# Substitutions in a minibinder against acyl carrier protein

The target is acyl carrier protein from Magnoliopsida.

Target sequence: MQAARNAIRLLRSFPPPPPAALVWVPAGSRRVSSQASAAAVLLEKQEVTDRVLDLLRSCPFIDPSKVSPTANFKNDLQLDMLDNVQVMVAVEEEFAVEIPNSEADKISSAAHLIDYIAAHPQAK

Starting binder sequence: SRREEIREKIFAILKRFFTIVRKIKDPKALEELREILEAVFEGEEDEDTLRAKISEISNEEVREAMKTYLDELRELVKELQELQ

A model of the two together, with the target as the first chain:
């Protein structure tokens, strides 16, 4: 029964987000995107930087004054796991990419995120 | 390590869930989602009761998102029980 109690505690440790978080709409609702789905041209790093910073500043759980191209998600922006998940999902929507869970879990800063997206052949 | 594997699985479950629910814009669907999330968040109801409430949700996107979320959590719990 020890295993069952541990599993119940794990289940209760990640409740769904509160309703306020569900209404957060990143700049993506006004995203101007090219439908050039076959384009293999990488995005310019400055464009990625600008879009990432705008996205981060739009997050209700982020202090926009702490956002910078080098901001650490945990130490500078004080994001927990739930916050990081929300940011990564918003990033996937913004750039029309899929970030594997093992990679999304390890992206820890704006700089890391910017480099990842700038090198991503499918990012739009 | 075992702790990192569990963390990665929880991260994946949450990411799939948020990917779906962030696309829901209909106010009535969001109200149903909010109500079911409050039931789940309080943590007092058993799984059978929660699944019955989910089955009564009229909006298909909310119903399927919640069913998938609970299914994935249940599978993780089973996996943890088998390893311990």
């Amino acid at each position: 029964m020890q295993a069952a109690r541990n599993a119940i505690r794990l289940l209760r440790s990640f409740p769904p987000p509160p309703p306020a978080a569900l209404v957060w709409v990143p700049a993506g609702s006004r995203r101007v995107s090219s439908q050039a789905s076959a384009a293999a041209v990488l995005l310019e790093k400055q464009e990625v930087t600008d879009r990432v910073l705008d996205l981060l500043r739009s997050c209700p759980f982020i202090d926009p004054s702490k956002v910078s191209p080098t901001a650490n998600f945990k130490n500078d922006l004080q994001l927990d796991m739930l916050d990081n998940v929300q940011v990564m999902v918003a990033v996937e929507e913004e750039f029309a990419v899929e970030i594997p869970n093992s990679e999304a879990d390890k992206i820890s800063s704006a700089a890391h995120l910017i480099d990842y997206i700038a090198a991503h052949p499918q990012a739009k | 390590s075992r702790r990192e594997e569990i963390r990665e699985k929880i991260f994946a479950i949450l990411k799939r869930f948020f990917t779906i629910v962030r696309k829901i814009k209909d106010p009535k669907a969001l109200e149903e989602l909010r109500e079911i999330l409050e039931a789940v968040f309080e943590g007092e109801e058993d799984e059978d009761t929660l699944r019955a409430k989910i089955s009564e949700i009229s909006n298909e996107e909310v119903r399927e998102a919640m069913k998938t979320y609970l299914d994935e959590l249940r599978e993780l719990v089973k996996e943890l029980q088998e390893l311990q």

All structures and effects on binding described here are computed estimates, and none has been measured.

## The middle of helix 1

The first mutant combines A12G in binder helix 1 with K67T in helix 4. It probably binds the target more tightly than the starting design. Binder A12 rests against target N101, which glycine only grazes, and position 67 has no lasting contact with either side chain. Binder F11 gains a contact with target N84. Removing the methyl group may let helix 1 settle differently, but neither substitution is tested alone. Both are carried forward as the baseline, the best design so far.

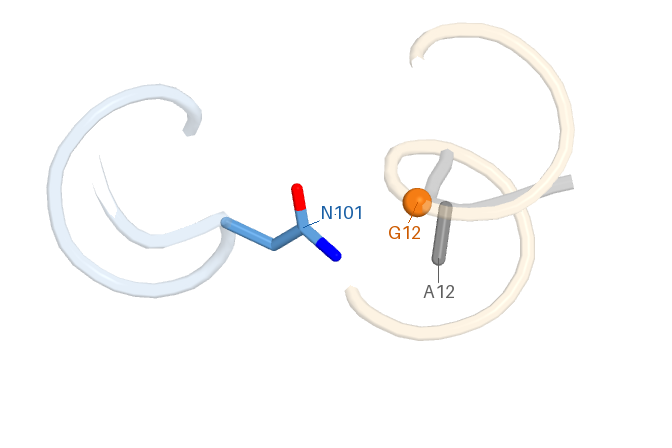
A12G is shown beside target N101, with the old side chain in gray, the new one in orange and target residues in blue. Dashes in these pictures mark polar contacts in a single prediction; the text goes by what most predictions agree on, which may be fewer bonds.

The combination of L14F, E47N and V77L is likely detrimental to binding relative to the baseline. In helix 1, the new phenylalanine keeps the leucine's contacts with target L82 and V85 and also reaches the target's own F14, while binder F11 loses target N84. In helix 3, position 47 gives up target A4 and I8, and in helix 4, position 77 trades target N6, A7 and L10 for I8. Either the bulkier ring or these losses could be responsible, and the baseline stands.

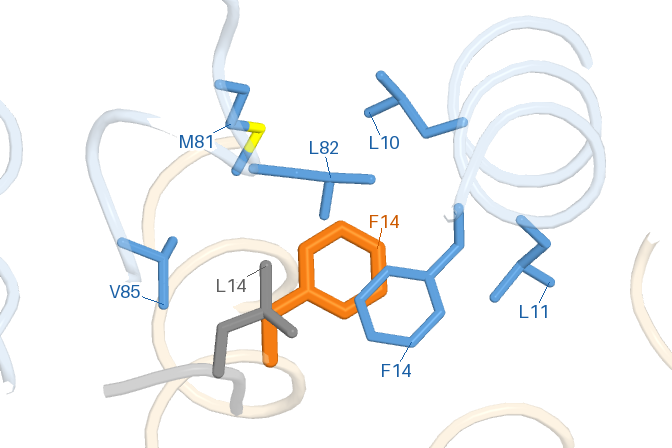
L14F is shown among target L10, L11, F14, M81, L82 and V85.

For F11H, F41M and E45F together, the predicted effect on binding is strongly unfavorable. The mutant cannot be placed reliably on the target, so only the former contacts are informative. Binder F11 lies against target M81, N84, V85, A104 and D105, F41 in helix 2 meets target L11 and P17, and E45, in a loop, is peripheral. Replacing both phenylalanines may disturb too much of the contact surface at once.

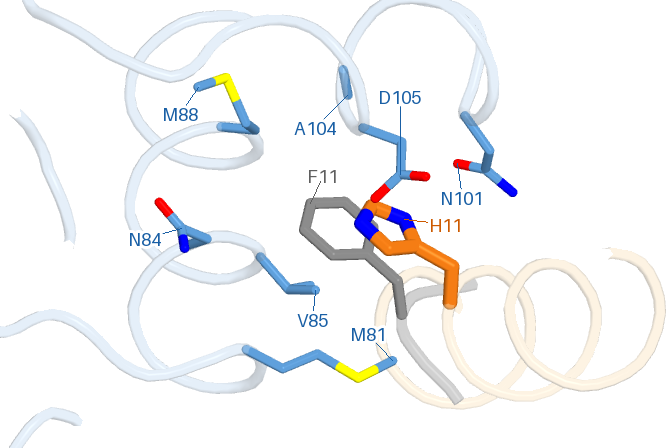
F11H is shown with target M81, N84, V85, M88, N101, A104 and D105.

Probably, F11R with E38K leaves the binder holding the target far less tightly. Again no dependable arrangement emerges. Binder E38, in helix 2, has no regular partner on the target, whereas F11R puts a flexible, charged chain in place of a well-engaged ring. The surrounding baseline residues appear not to support this pair, which is set aside.

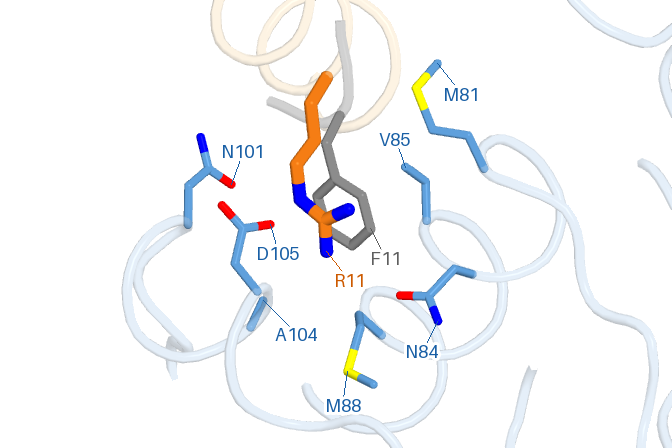
F11R is shown with target M81, N84, V85, M88, N101, A104 and D105.

L14M with D46E is likely to weaken binding relative to the baseline. Methionine meets the same target residues as leucine, L82 and V85, and loop position 46 remains marginal. Binder V40 even gains a backbone hydrogen bond with target R12. These contacts do not explain the decline, although flexible methionine may fit less snugly than branched leucine.

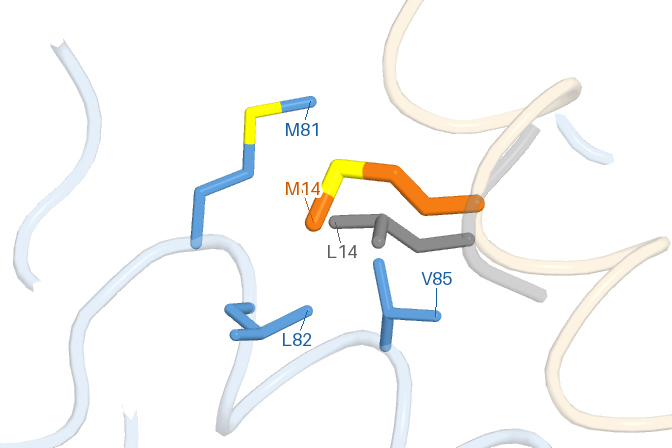
L14M is shown against target M81, L82 and V85.

## Helix 1 opposite target D105

E8L, F11R and E38K are evaluated together, and the prediction for binding is favorable. Binder E8 touches target S102, and its leucine replacement lies against both S102 and D105. The new R11 keeps contact with target V85, A104 and D105, reaches N101, hydrogen-bonds to N84 and forms a salt bridge with D105. Binder K38 has no stable contact, while binder L14 picks up target M81 and binder E42 picks up target P19.

This mutant differs from the F11R and E38K pair only by E8L, so that substitution accounts for the reversal in this background. In the starting design, binder E8 sits close to the similarly charged target D105. Removing it plausibly relieves repulsion and frees the arginine to pair with the target. All three substitutions enter the baseline.

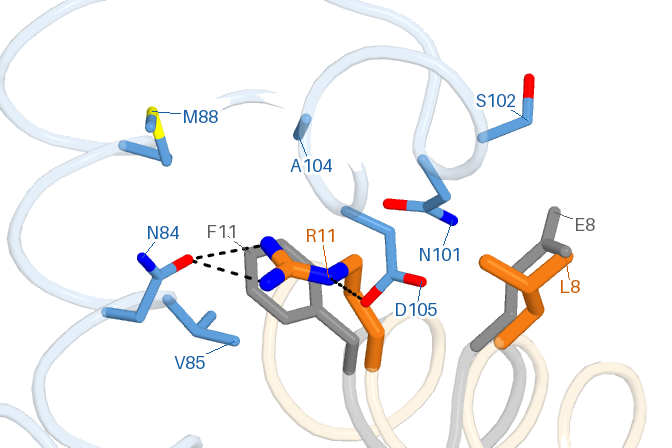
F11R and E8L are shown with target N84, V85, N101, S102, A104 and D105.

Probably, R7H with R11T makes binding much weaker. Both original arginines form salt bridges with target D105, and binder R7 also lies against target M81. Histidine is shorter and mostly uncharged, and threonine is shorter still, so neither is expected to sustain the pairing. The mutant has no well-defined position on the target and is discarded.

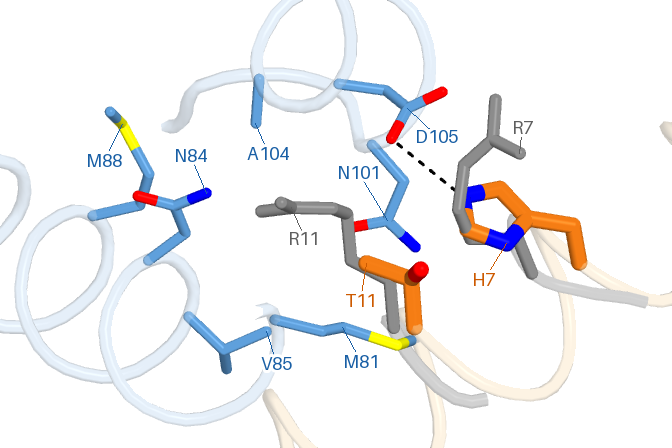
R11T and R7H are shown near target M81, N84, V85, N101, A104 and D105.

## Helices 2 to 4

F41I is likely about neutral for binding relative to the baseline. Position 41 exchanges target L11 and P17 for P16 as the binder shifts, and contacts are lost between binder R22 and target P26 and between binder E42 and target P19. This tolerance suggests that these contacts with the target's N-terminal region contribute little. The baseline keeps F41.

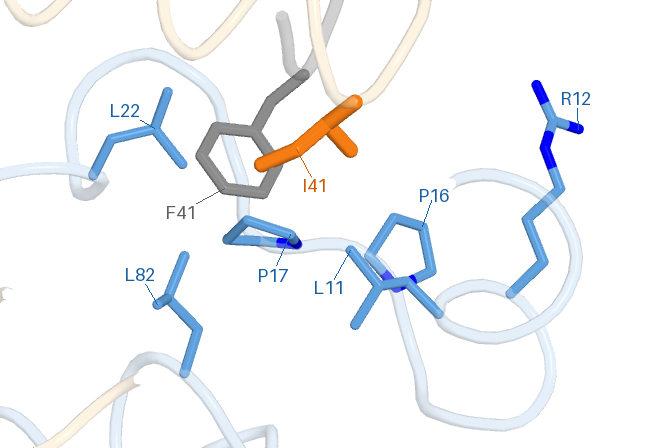
F41I is shown with target L11, R12, P16, P17, L22 and L82.

The computed verdict on E47F, L73K and R74Q is strongly unfavorable for binding. In the baseline, binder E47 contacts target A4 and I8, binder L73 contacts target L11, and binder R74 only brushes target A4 and A7. The mutant cannot be positioned with confidence. Lysine in place of a hydrophobic residue might disrupt the contact or the binder's own helical bundle, but the three effects cannot be separated.

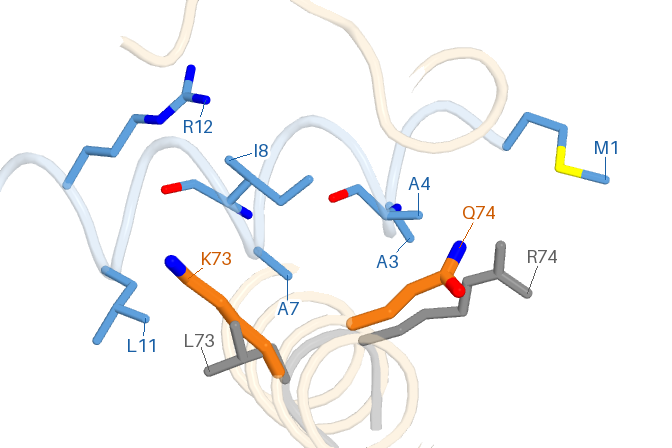
L73K and R74Q are shown near target A4, A7, I8 and L11, with the mutant laid onto the earlier design's pose.

D71S, in helix 4, probably leaves the binder holding the target far more tightly. Neither aspartate nor serine makes a persistent contact, yet the binder shifts. Binder L8 gains target N101, K15 gains target V89 and F18 gains target V85, while contacts lapse between binder R7 and target D105, binder I10 and target F14, and binder L14 and target M81. The R7 salt bridge survives. The effect appears indirect, perhaps arising from helix packing or from less negative charge near an acidic site, and the contacts do not settle which. D71S joins the baseline.

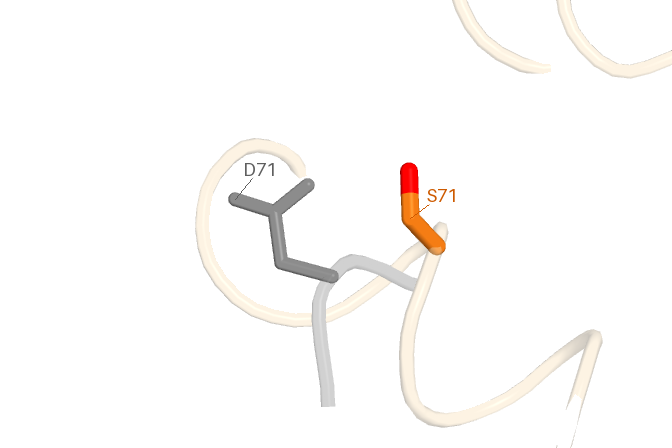
D71S is shown with the old binder laid onto the new pose, and no target residue is close enough to be drawn.

Relative to this baseline, K38R is likely to leave binding essentially unchanged. The lysine only skims target L82, whereas arginine lies against it and forms salt bridges with target D80 and D83. Exposed ion pairs may recover little more than the cost of shedding water and ordering a long side chain. K38 is retained.

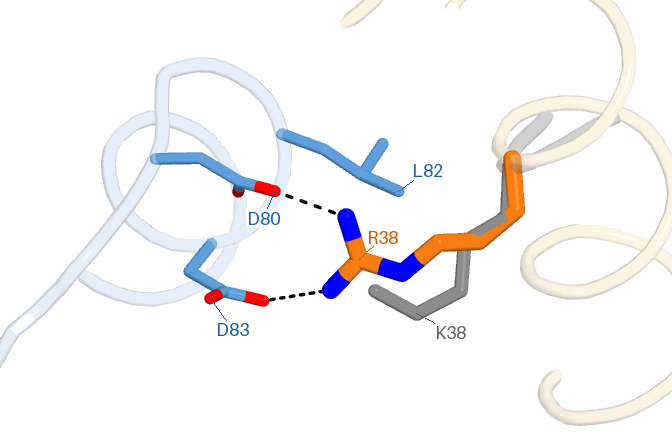
K38R is shown with target D80, L82 and D83.

## Helix 1 along the target's helical face

L8R with F18V is assessed as strongly unfavorable for predicted binding. Binder L8 covers target N101, S102 and D105, but arginine makes only glancing contact with D105 despite its complementary charge. At position 18, valine keeps target V85, Q86 and V89 but loses L82. The binder shifts, its R11 loses the salt bridge with target D105, and its R34 leaves target F61. Either substitution may unseat helix 1, and the baseline is unchanged.

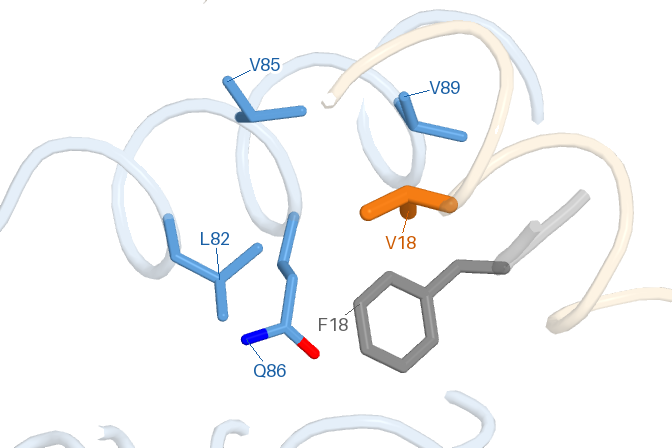
F18V is shown with target L82, V85, Q86 and V89, with the old binder laid onto the new pose.

Probably, R7A, G12R and R34I together loosen binding greatly. Alanine forfeits the salt bridge with target D105 and scarcely reaches target M81, while arginine at position 12, like glycine, only grazes target N101. Binder R34, in helix 2, lies against target F61, pairs with D83 and hydrogen-bonds to Q86, and isoleucine keeps just a faint contact with Q86. Binder R11 also loses its salt bridge. The loss of these charged anchors is a plausible cause.

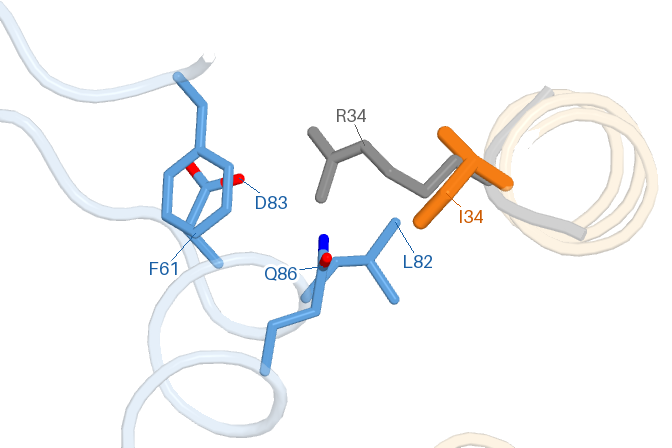
R34I is shown with target F61, L82, D83 and Q86.

R7E, L14F and F41Y are likely to be highly detrimental to binding relative to the baseline. Glutamate puts a negative charge where arginine paired with target D105. The phenylalanine adds target F14 and M81 to its contacts, and the tyrosine meets target P15 and P16. As the binder shifts, however, its R11 loses the salt bridge, its K15 leaves target V89 and its R34 leaves target F61. The added aromatic contacts apparently fail to compensate.

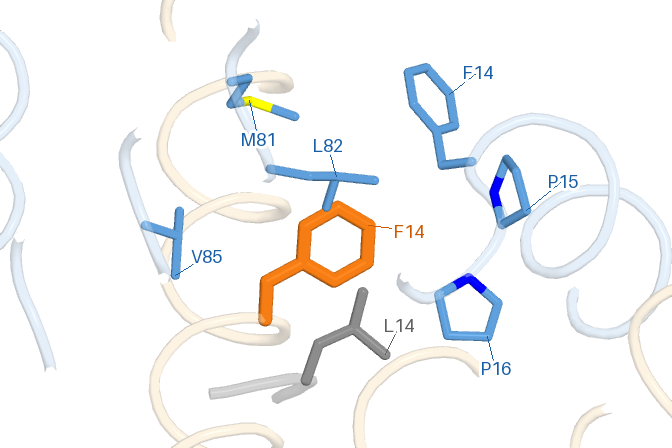
L14F is shown with target F14, P15, P16, M81, L82 and V85, with the old binder laid onto the new pose.

F18P is evaluated alone, and its predicted effect on binding is strongly unfavorable. The phenylalanine spans target L82, V85, Q86 and V89, of which proline retains only V89. Binder R22 also loses target V89, and binder R34 loses target F61. Proline removes a broad hydrophobic surface and lacks the backbone hydrogen that a helix requires, so both packing and helix shape probably suffer.

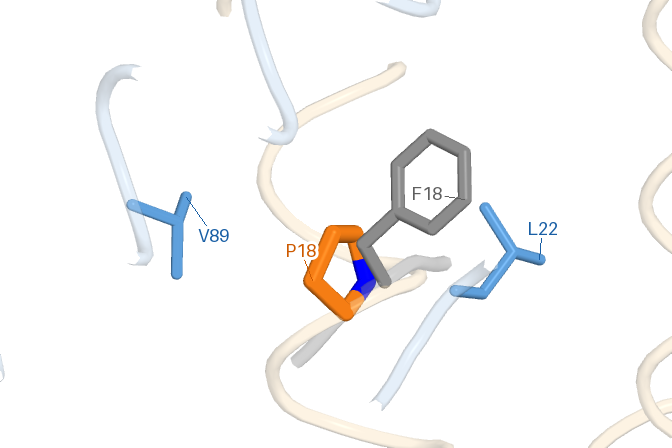
F18P is shown with target L22 and V89, with the old binder laid onto the new pose.

Probably, L14T with F18L leaves the binder far less tightly bound. Both smaller side chains lose target L82, and position 18 also loses target V89. The binder shifts toward target P19, L22 and W24, while binder R7 leaves target M81 and binder L8 and R11 leave target N101. Even a hydrophobic leucine may be too small at position 18, although the polar threonine could equally be responsible. The baseline stands.

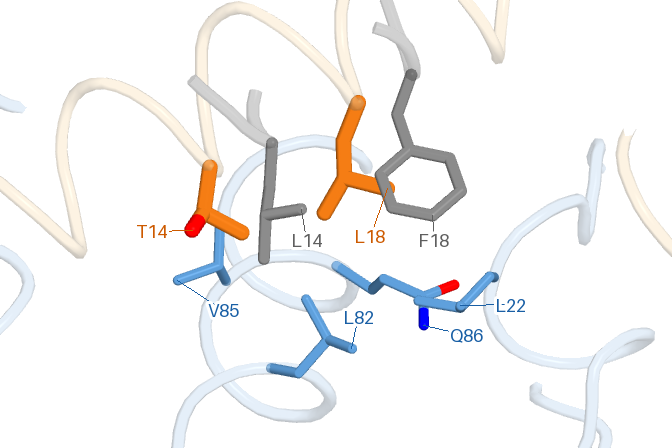
F18L and L14T are shown with target L22, L82, V85 and Q86, with the old binder laid onto the new pose.

## The interface as a whole

The best design carries E8L, F11R, A12G, E38K, K67T and D71S. Its interface is modelled with confidence, and it is predicted to bind far better than the starting design.

Final binder sequence: SRREEIRLKIRGILKRFFTIVRKIKDPKALEELREILKAVFEGEEDEDTLRAKISEISNEEVREAMTTYLSELRELVKELQELQ

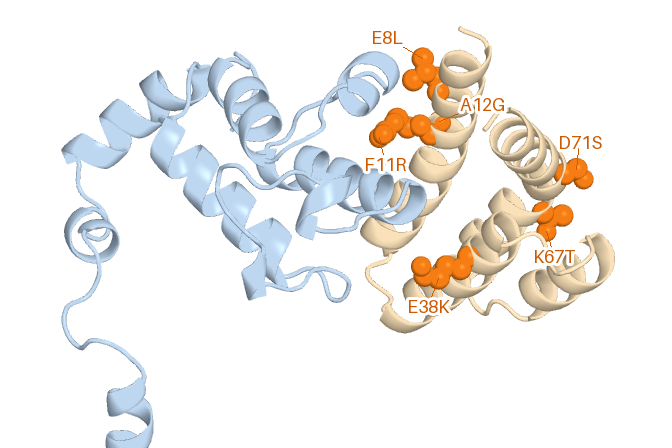
The final complex is shown with the target in pale blue, the binder in pale orange and the side chains that differ from the start as orange spheres.

The predictions favor a binder helix with a hydrophobic center flanked by positive charges. Binder L14 and F18 cover target L82 and V85, with F18 extending to Q86 and V89, and I10 and L37 add contacts with target M81 and L82, respectively. Leucine at 14 and a large aromatic residue at 18 are preferred, though most alternatives are tested only in combination.

Around this center, binder R7 and R11 pair with target D105, binder K15 with target E92, binder R22 with target E93, and binder R34 with target D83. These positions appear to need long, basic side chains, and R11 is favored only with the uncharged L8 beside it. Serine is favored over aspartate at position 71, away from the interface, while extra salt bridges from position 38 bring no clear predicted gain. The predictions argue against acidic binder residues near target D105, removal of the anchoring arginines, smaller side chains over target L82, and proline within helix 1.